User: The site on zinc-binding protein A33 from Clupeocephala mixes aromatic and charged side chains on its strands with nonpolar and polar groups in nearby loops. How can a helical minibinder cover the greasy parts while satisfying the polar ones?

Target: MKASLYPNISMLTFDPETAHPLLTLSPERTAVTFEEGKEPGENLAERNPKRFHYYYCVMGSEGFTHGRHYWEVEVKGKTAWRVGVARADVHRGEMDSSSTLNGLWTLSLRNGSITACTHPKPTPVLSYTPPIRIGVFLDCDNEEVSFYNAVTMNPLFSFYTGTVLVPLYPFYNPCDTDEGKNCAPLSIFHPSL

Starting binder: MKEYNFTEEELEKDAEKVVELYKKNDGKYTEETEKLQDKLYDKHGEIIRYAILGVYEFKYKKR

In silico complex, binder last:
């Protein structure tokens, strides 16, 4: 088994210093939700340069520069989400597009369809079994980010990142509640091994 | 940690069966695949999912 039958399984949490002010993290920092009635303090909350302040995003607890890493995120019960990988220096405010052009390699669910956020236009992902858990495989050495239905282990999509000279971080957006239809959290799954 | 009563060779061969089904079915998840995965999960536990990932990423995709 030592000769790399499978990648390292990362035991992540959410990084509260990056979390948009309207997001709430569970005490163990393994679940994130958008809170509809939360009132951010505009000038007080936006002083942290690491914090997202436009899109409802948060990063994972570790960034990676080399090797192969795998983690899983539960999306059960959600009607909208975005998950994947971002450059450490990704812009924290409004962007022209949330795509590979801006250092994001993500899948997005909206309106019942999963798309890969490619540039210049997103690419539809054909899913044979709607996922309740997404696996994200980051291969820094081969410059790829790959996505899996974590229950069935079907591959969903792969990105070539090219050379990235800053750490790559797990990236999450639970999206808003969509009038109550999207209240379930994004949760980091910690497998028992 | 749970003790798994299998060999690395056996785990890899079983994972390869699942990857071959996905290859055969153009990536589709079928009842045949579900049944095989259930049996392999009972045999190996969660580690089978990671072995499937590894076979796909390290052996199948390297073409």
């Amino acid at each position: 088994m030592k000769a790399s039958l499978y990648p390292n399984i990362s035991m992540l949490t959410f990084d509260p210093e990056t979390a948009h002010p309207l997001l709430t993290l569970s005490p163990e920092r393994t679940a994130v939700t958008f809170e509809e009635g939360k009132e951010p303090g505009e000038n007080l909350a936006e002083r942290n340069p690491k914090r997202f302040h436009y899109y409802y995003c948060v990063m994972g607890s570790e960034g990676f520069t080399h090797g192969r890493h795998y983690w899983e995120v539960e999306v059960k019960g959600k009607t909208a989400w975005r998950v994947g990988v971002a450059r450490a220096d990704v812009h924290r405010g409004e962007m022209d597009s949330s795509s590979t052009l801006n250092g994001l390699w993500t899948l997005s669910l909206r309106n019942g369809s999963i798309t890969a956020c490619t540039h210049p236009k997103p690419t539809p992902v054909l899913s044979y079994t709607p996922p309740i858990r997404i696996g994200v495989f980051l291969d820094c050495d081969n410059e790829e980010v790959s996505f899996y239905n974590a229950v069935t282990m079907n591959p969903l999509f792969s990105f070539y990142t090219g050379t990235v000279l800053v750490p790559l971080y797990p990236f999450y957006n639970p999206c808003d509640t969509d009038e109550g239809k999207n209240c379930a959290p994004l949760s980091i799954f910690h497998p028992s091994l | 940690m749970k003790e798994y009563n299998f060999t690395e060779e056996e785990l890899e061969k079983d994972a390869e069966k699942v990857v071959e089904l996905y290859k055969k079915n153009d990536g589709k998840y079928t009842e045949e695949t579900e049944k095989l995965q259930d049996k392999l999960y009972d045999k190996h536990g969660e580690i089978i999912r990671y072995a499937i990932l590894g076979v796909y990423e390290f052996k199948y995709k390297k073409r």

Advisor: The binder lays helix 3 across target Tyr6, Tyr70, Phe137 and Tyr148, while helices 1 and 2 and their connecting loop meet the target loop around Thr152. All structures and outcomes here come from computation, not laboratory measurement. Each step is compared with the working design, the best so far.

User: What does Gly27Asp do?

Advisor: Predicted affinity increases, and the swap stays. This binder loop position keeps its backbone hydrogen bond to target Asn154 and now rests against Pro155. Binder Leu53 also gains contact with target Phe137, so the benefit may be partly indirect.

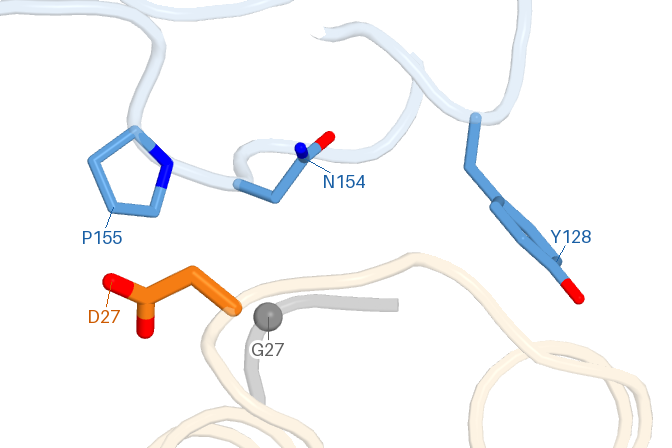
Gly27Asp near target Asn154 and Pro155, with the old side chain gray, the new one orange and target residues blue. Throughout, dashed lines are the polar contacts of just the one model drawn; the text counts only contacts that most of the models share.

User: And Tyr29Val/Lys62Arg?

Advisor: The pair is predicted to be advantageous and joins the working design. In the loop, valine touches target Thr152 as tyrosine did, with less bulk. Near the binder's end, Lys62 grazed target Asn142, whereas arginine approaches the similarly charged Arg68. Neither change clearly explains the gain, and neither can be credited alone.

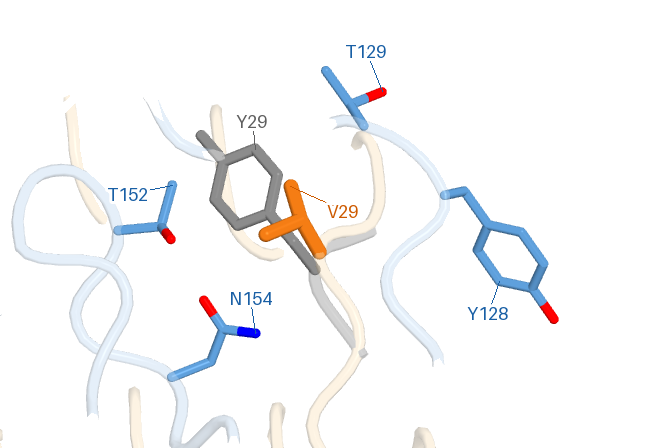
Tyr29Val beside target Thr152 and Asn154.

User: What about Gly54Thr/Glu57Phe in helix 3?

Advisor: This step is predicted to be severely damaging. Gly54 lay close to target Leu5 and Tyr6, and Glu57 hydrogen-bonded to target Ser146 and Tyr148. The variant cannot be placed reliably, so crowding and lost hydrogen bonds are only possible explanations.

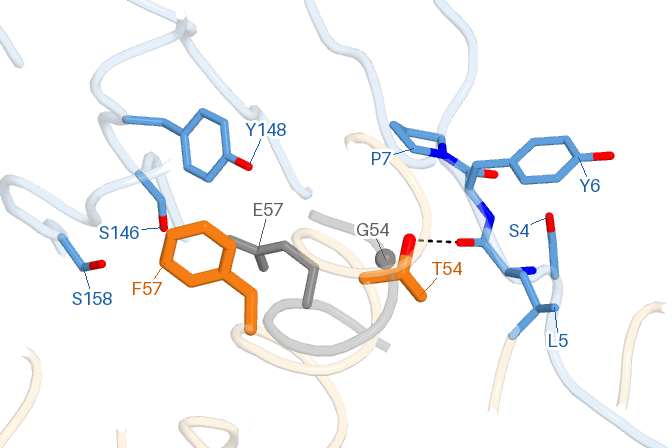
Gly54Thr/Glu57Phe with target Leu5, Tyr6, Ser146 and Tyr148.

User: How does Phe58Ile fare?

Advisor: The modelled interaction gets much weaker. The ring reached from helix 3 to target Leu5, Tyr6, Pro7, Arg68 and Phe137; isoleucine meets only Ser4 and Arg68. Branching next to the backbone probably gives it the wrong shape for this patch.

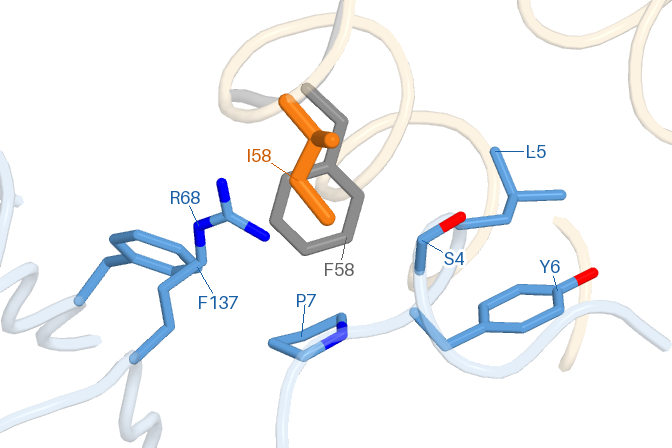
Phe58Ile among target Tyr6, Pro7, Arg68 and Phe137.

User: What happens with Glu46Asn?

Advisor: Predicted affinity decreases. In the working design, this helix 3 glutamate forms a salt bridge with target Arg133. The shorter, neutral asparagine merely brushes Ser192, suggesting that the charge pair is useful.

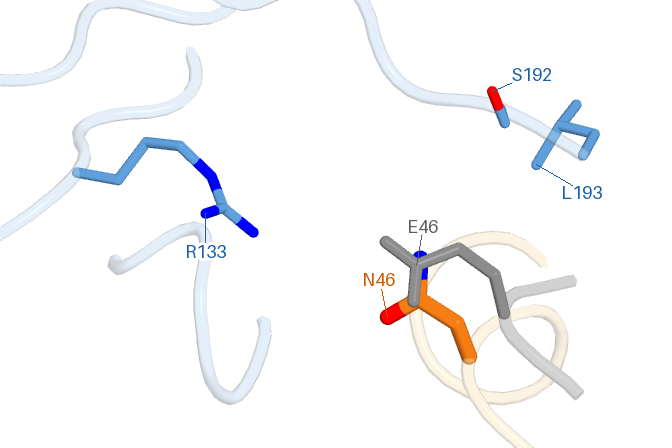
Glu46Asn near target Arg133 and Ser192.

User: And Val29Leu, back in the loop?

Advisor: It is predicted to be damaging. Both side chains touch target Thr152, but binder Asp27 loses its backbone hydrogen bond to target Asn154. The longer leucine may nudge the loop out of position.

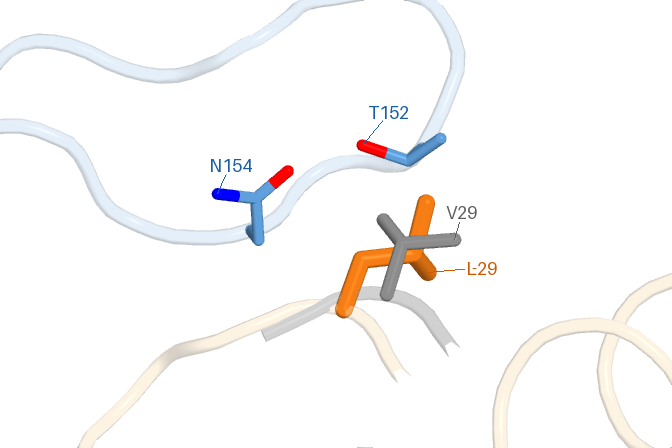
Val29Leu beside target Thr152 and Asn154.

User: What comes of Tyr50Asp?

Advisor: Predicted affinity decreases sharply. From helix 3, tyrosine contacts target Tyr6, Ile9, Tyr70, Met153, Pro191 and Leu193 and hydrogen-bonds to Glu72. Aspartate retains only Tyr6. It probably leaves nonpolar surface uncovered while bringing negative charge toward an acidic residue.

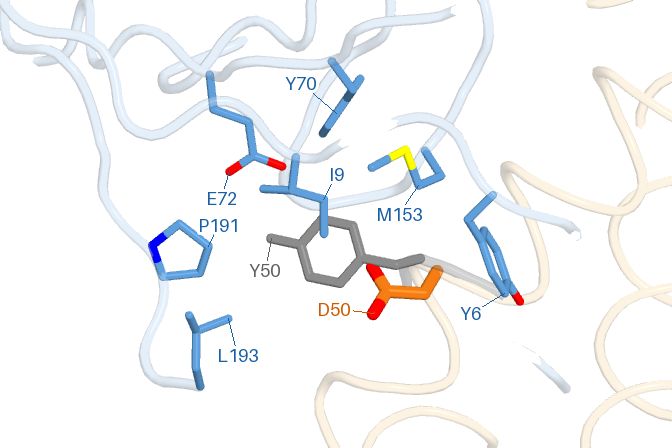
Tyr50Asp with target Tyr6, Tyr70, Glu72 and Pro191.

User: How about Val29Thr/Gly54Met?

Advisor: The modelled interaction gets weaker. Threonine keeps valine's contact with target Thr152, touches Asn154 and hydrogen-bonds to Thr129. Methionine lies against target Leu5, Tyr6 and Pro7, a stretch glycine hardly reached, but binder Phe58 loses Tyr6 and Pro7. Methionine may compete with that ring, though the swaps' effects cannot be separated.

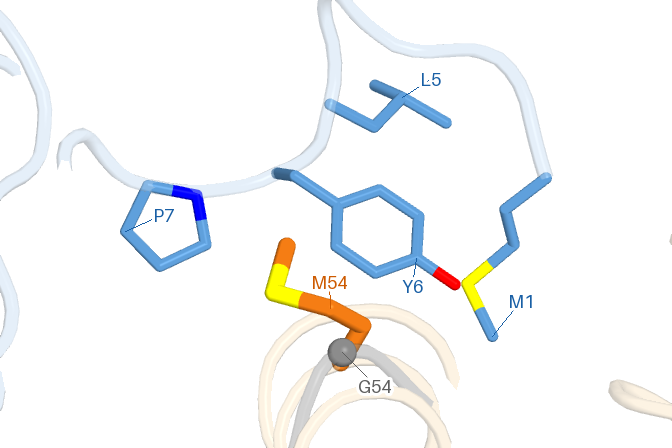
Gly54Met near target Leu5, Tyr6 and Pro7.

User: What does Glu8Gln do in helix 1?

Advisor: It is predicted to be highly damaging. Glutamate rests on target Leu5, whereas glutamine meets Met1. The swap removes a charge while preserving size, but this modest contact change does not explain so large a loss.

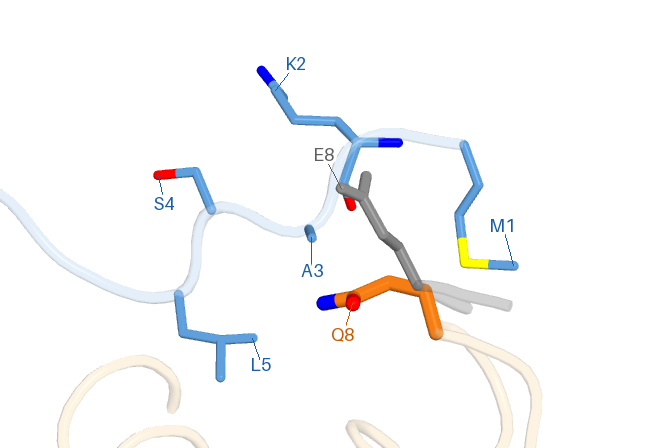
Glu8Gln with target Met1, Lys2 and Leu5.

User: And Asp27Phe?

Advisor: Predicted affinity decreases. The backbone hydrogen bond to target Asn154 and the contact with Pro155 both survive, so local contacts give no explanation. Farther away, binder Arg62 gains a salt bridge to target Asp139, while binder Leu53 loses the Phe137 contact that arrived with Asp27, which may matter more.

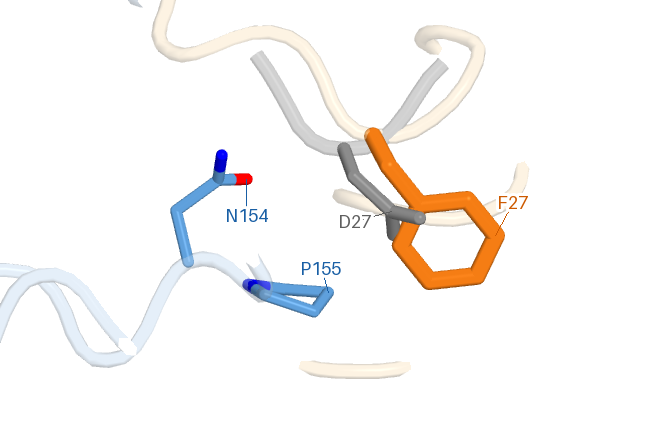
Asp27Phe beside target Asn154 and Pro155.

User: What about Tyr60Leu in helix 3?

Advisor: The modelled interaction gets stronger, so leucine enters the working design. Neither residue makes lasting contact with the target, though neighbouring binder Lys61 now settles against target Glu144. Leucine favors helices and may steady this segment, but that is an inference.

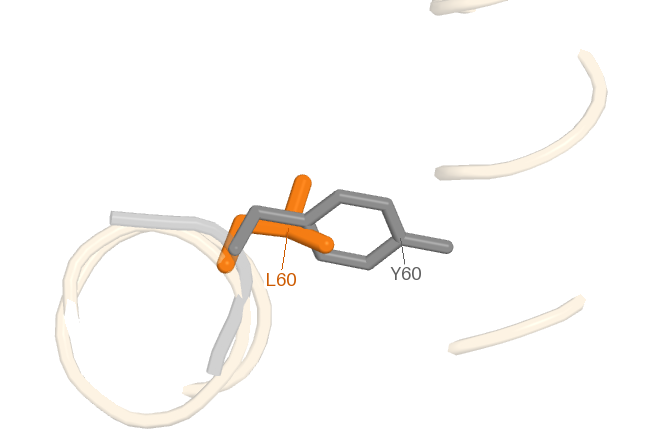
Tyr60Leu, with no target residue near enough to draw.

User: How does Glu8Asp/Leu53Tyr turn out?

Advisor: Predicted affinity decreases greatly. The shorter aspartate lets go of target Leu5. In helix 3, tyrosine keeps leucine's contacts with target Tyr70, Phe137, Tyr148 and Met153 but loses Pro7. The binder shifts, breaking hydrogen bonds from its Tyr22 and Asp27 to target Thr152 and Asn154. The larger ring may force that move, although either swap could be responsible.

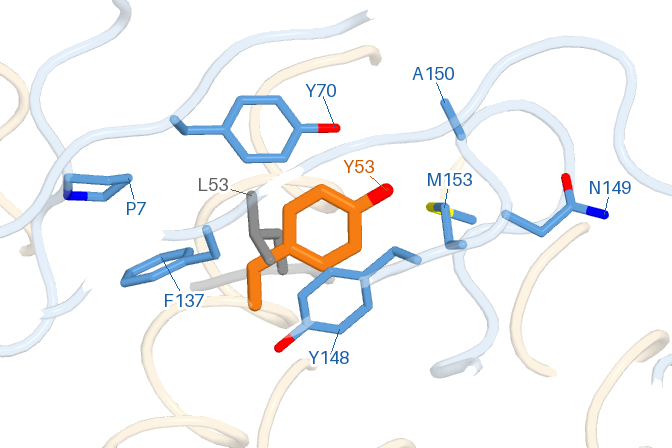
Leu53Tyr among target Pro7, Tyr70, Phe137 and Tyr148.

User: And Glu57Met?

Advisor: A much weaker modelled interaction results. Glutamate lies against target Phe137 and Tyr148, hydrogen-bonding to the latter. Methionine keeps Phe137 but turns toward Tyr6 and Pro7, and binder Tyr50 loses its hydrogen bond to target Glu72. A polar tip seems important here despite the aromatic surroundings.

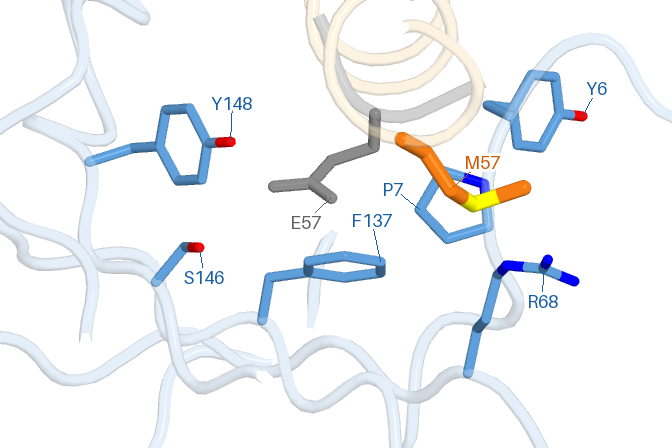
Glu57Met with target Tyr6, Pro7, Phe137 and Tyr148.

User: What happens with Phe58Leu?

Advisor: It is predicted to be tolerated, with essentially no change, so the working design keeps phenylalanine. Leucine loses target Phe137 but holds Ser4, Tyr6, Pro7 and Arg68. Since isoleucine also lost Tyr6 and Pro7, covering those residues appears more important than aromaticity.

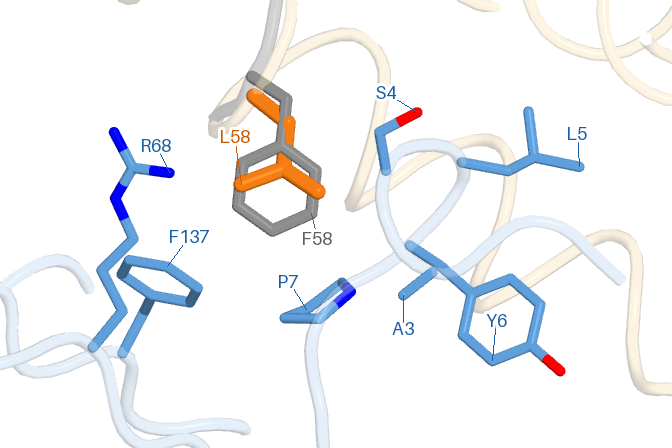
Phe58Leu among target Ser4, Tyr6, Pro7 and Arg68.

User: What about Gln37Leu/Arg62Lys?

Advisor: Together they are predicted to be damaging. In helix 2, leucine still touches target Thr152 but cannot make glutamine's hydrogen bond to its backbone. Lysine loses arginine's faint contact with target Asn142, and binder Tyr50 no longer bonds to target Glu72. Lost hydrogen bonds are a plausible cause, but neither swap is isolated.

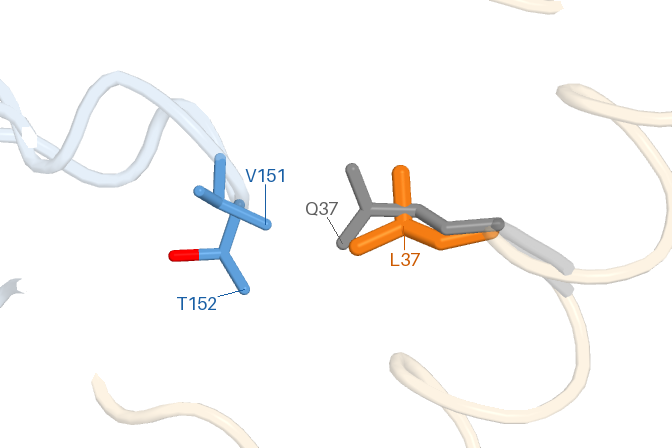
Gln37Leu beside target Val151 and Thr152.

User: Which design is best overall?

Advisor: The one carrying Gly27Asp/Tyr29Val/Tyr60Leu/Lys62Arg. Its interface is confidently modelled, and its predicted affinity is far above the starting binder's.

Final binder: MKEYNFTEEELEKDAEKVVELYKKNDDKVTEETEKLQDKLYDKHGEIIRYAILGVYEFKLKRR

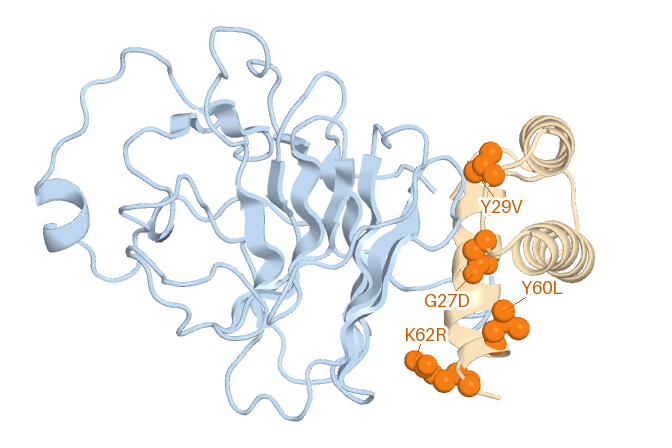
The final complex, with the target pale blue, the binder pale orange and side chains that differ from the start as orange spheres.

User: So what does this target want from a binder?

Advisor: The predictions favor a closely fitted nonpolar face on binder helix 3. That means Tyr50, whose ring covers a broad patch while its hydroxyl reaches target Glu72; probably leucine at 53; and phenylalanine or leucine at 58, over target Tyr6 and Pro7.

Around that face, they favor matched polar groups: binder Glu57 with target Tyr148, Glu46 near target Arg133 (although that salt bridge is absent from the final model), and probably Gln37 with the backbone of target Thr152. Binder Tyr22 and Lys61 also make polar contacts but are untested. Glu8, Asp27, a compact Val29 and Leu60 are preferred, for less certain reasons.

In the binder, they disfavor aspartate at 50, isoleucine at 58, methionine at 57, neutral amides at 8 and 46, and added bulk at 27 or 29. Enlarging Gly54 or Leu53 is suspect too, though the evidence comes only from paired swaps.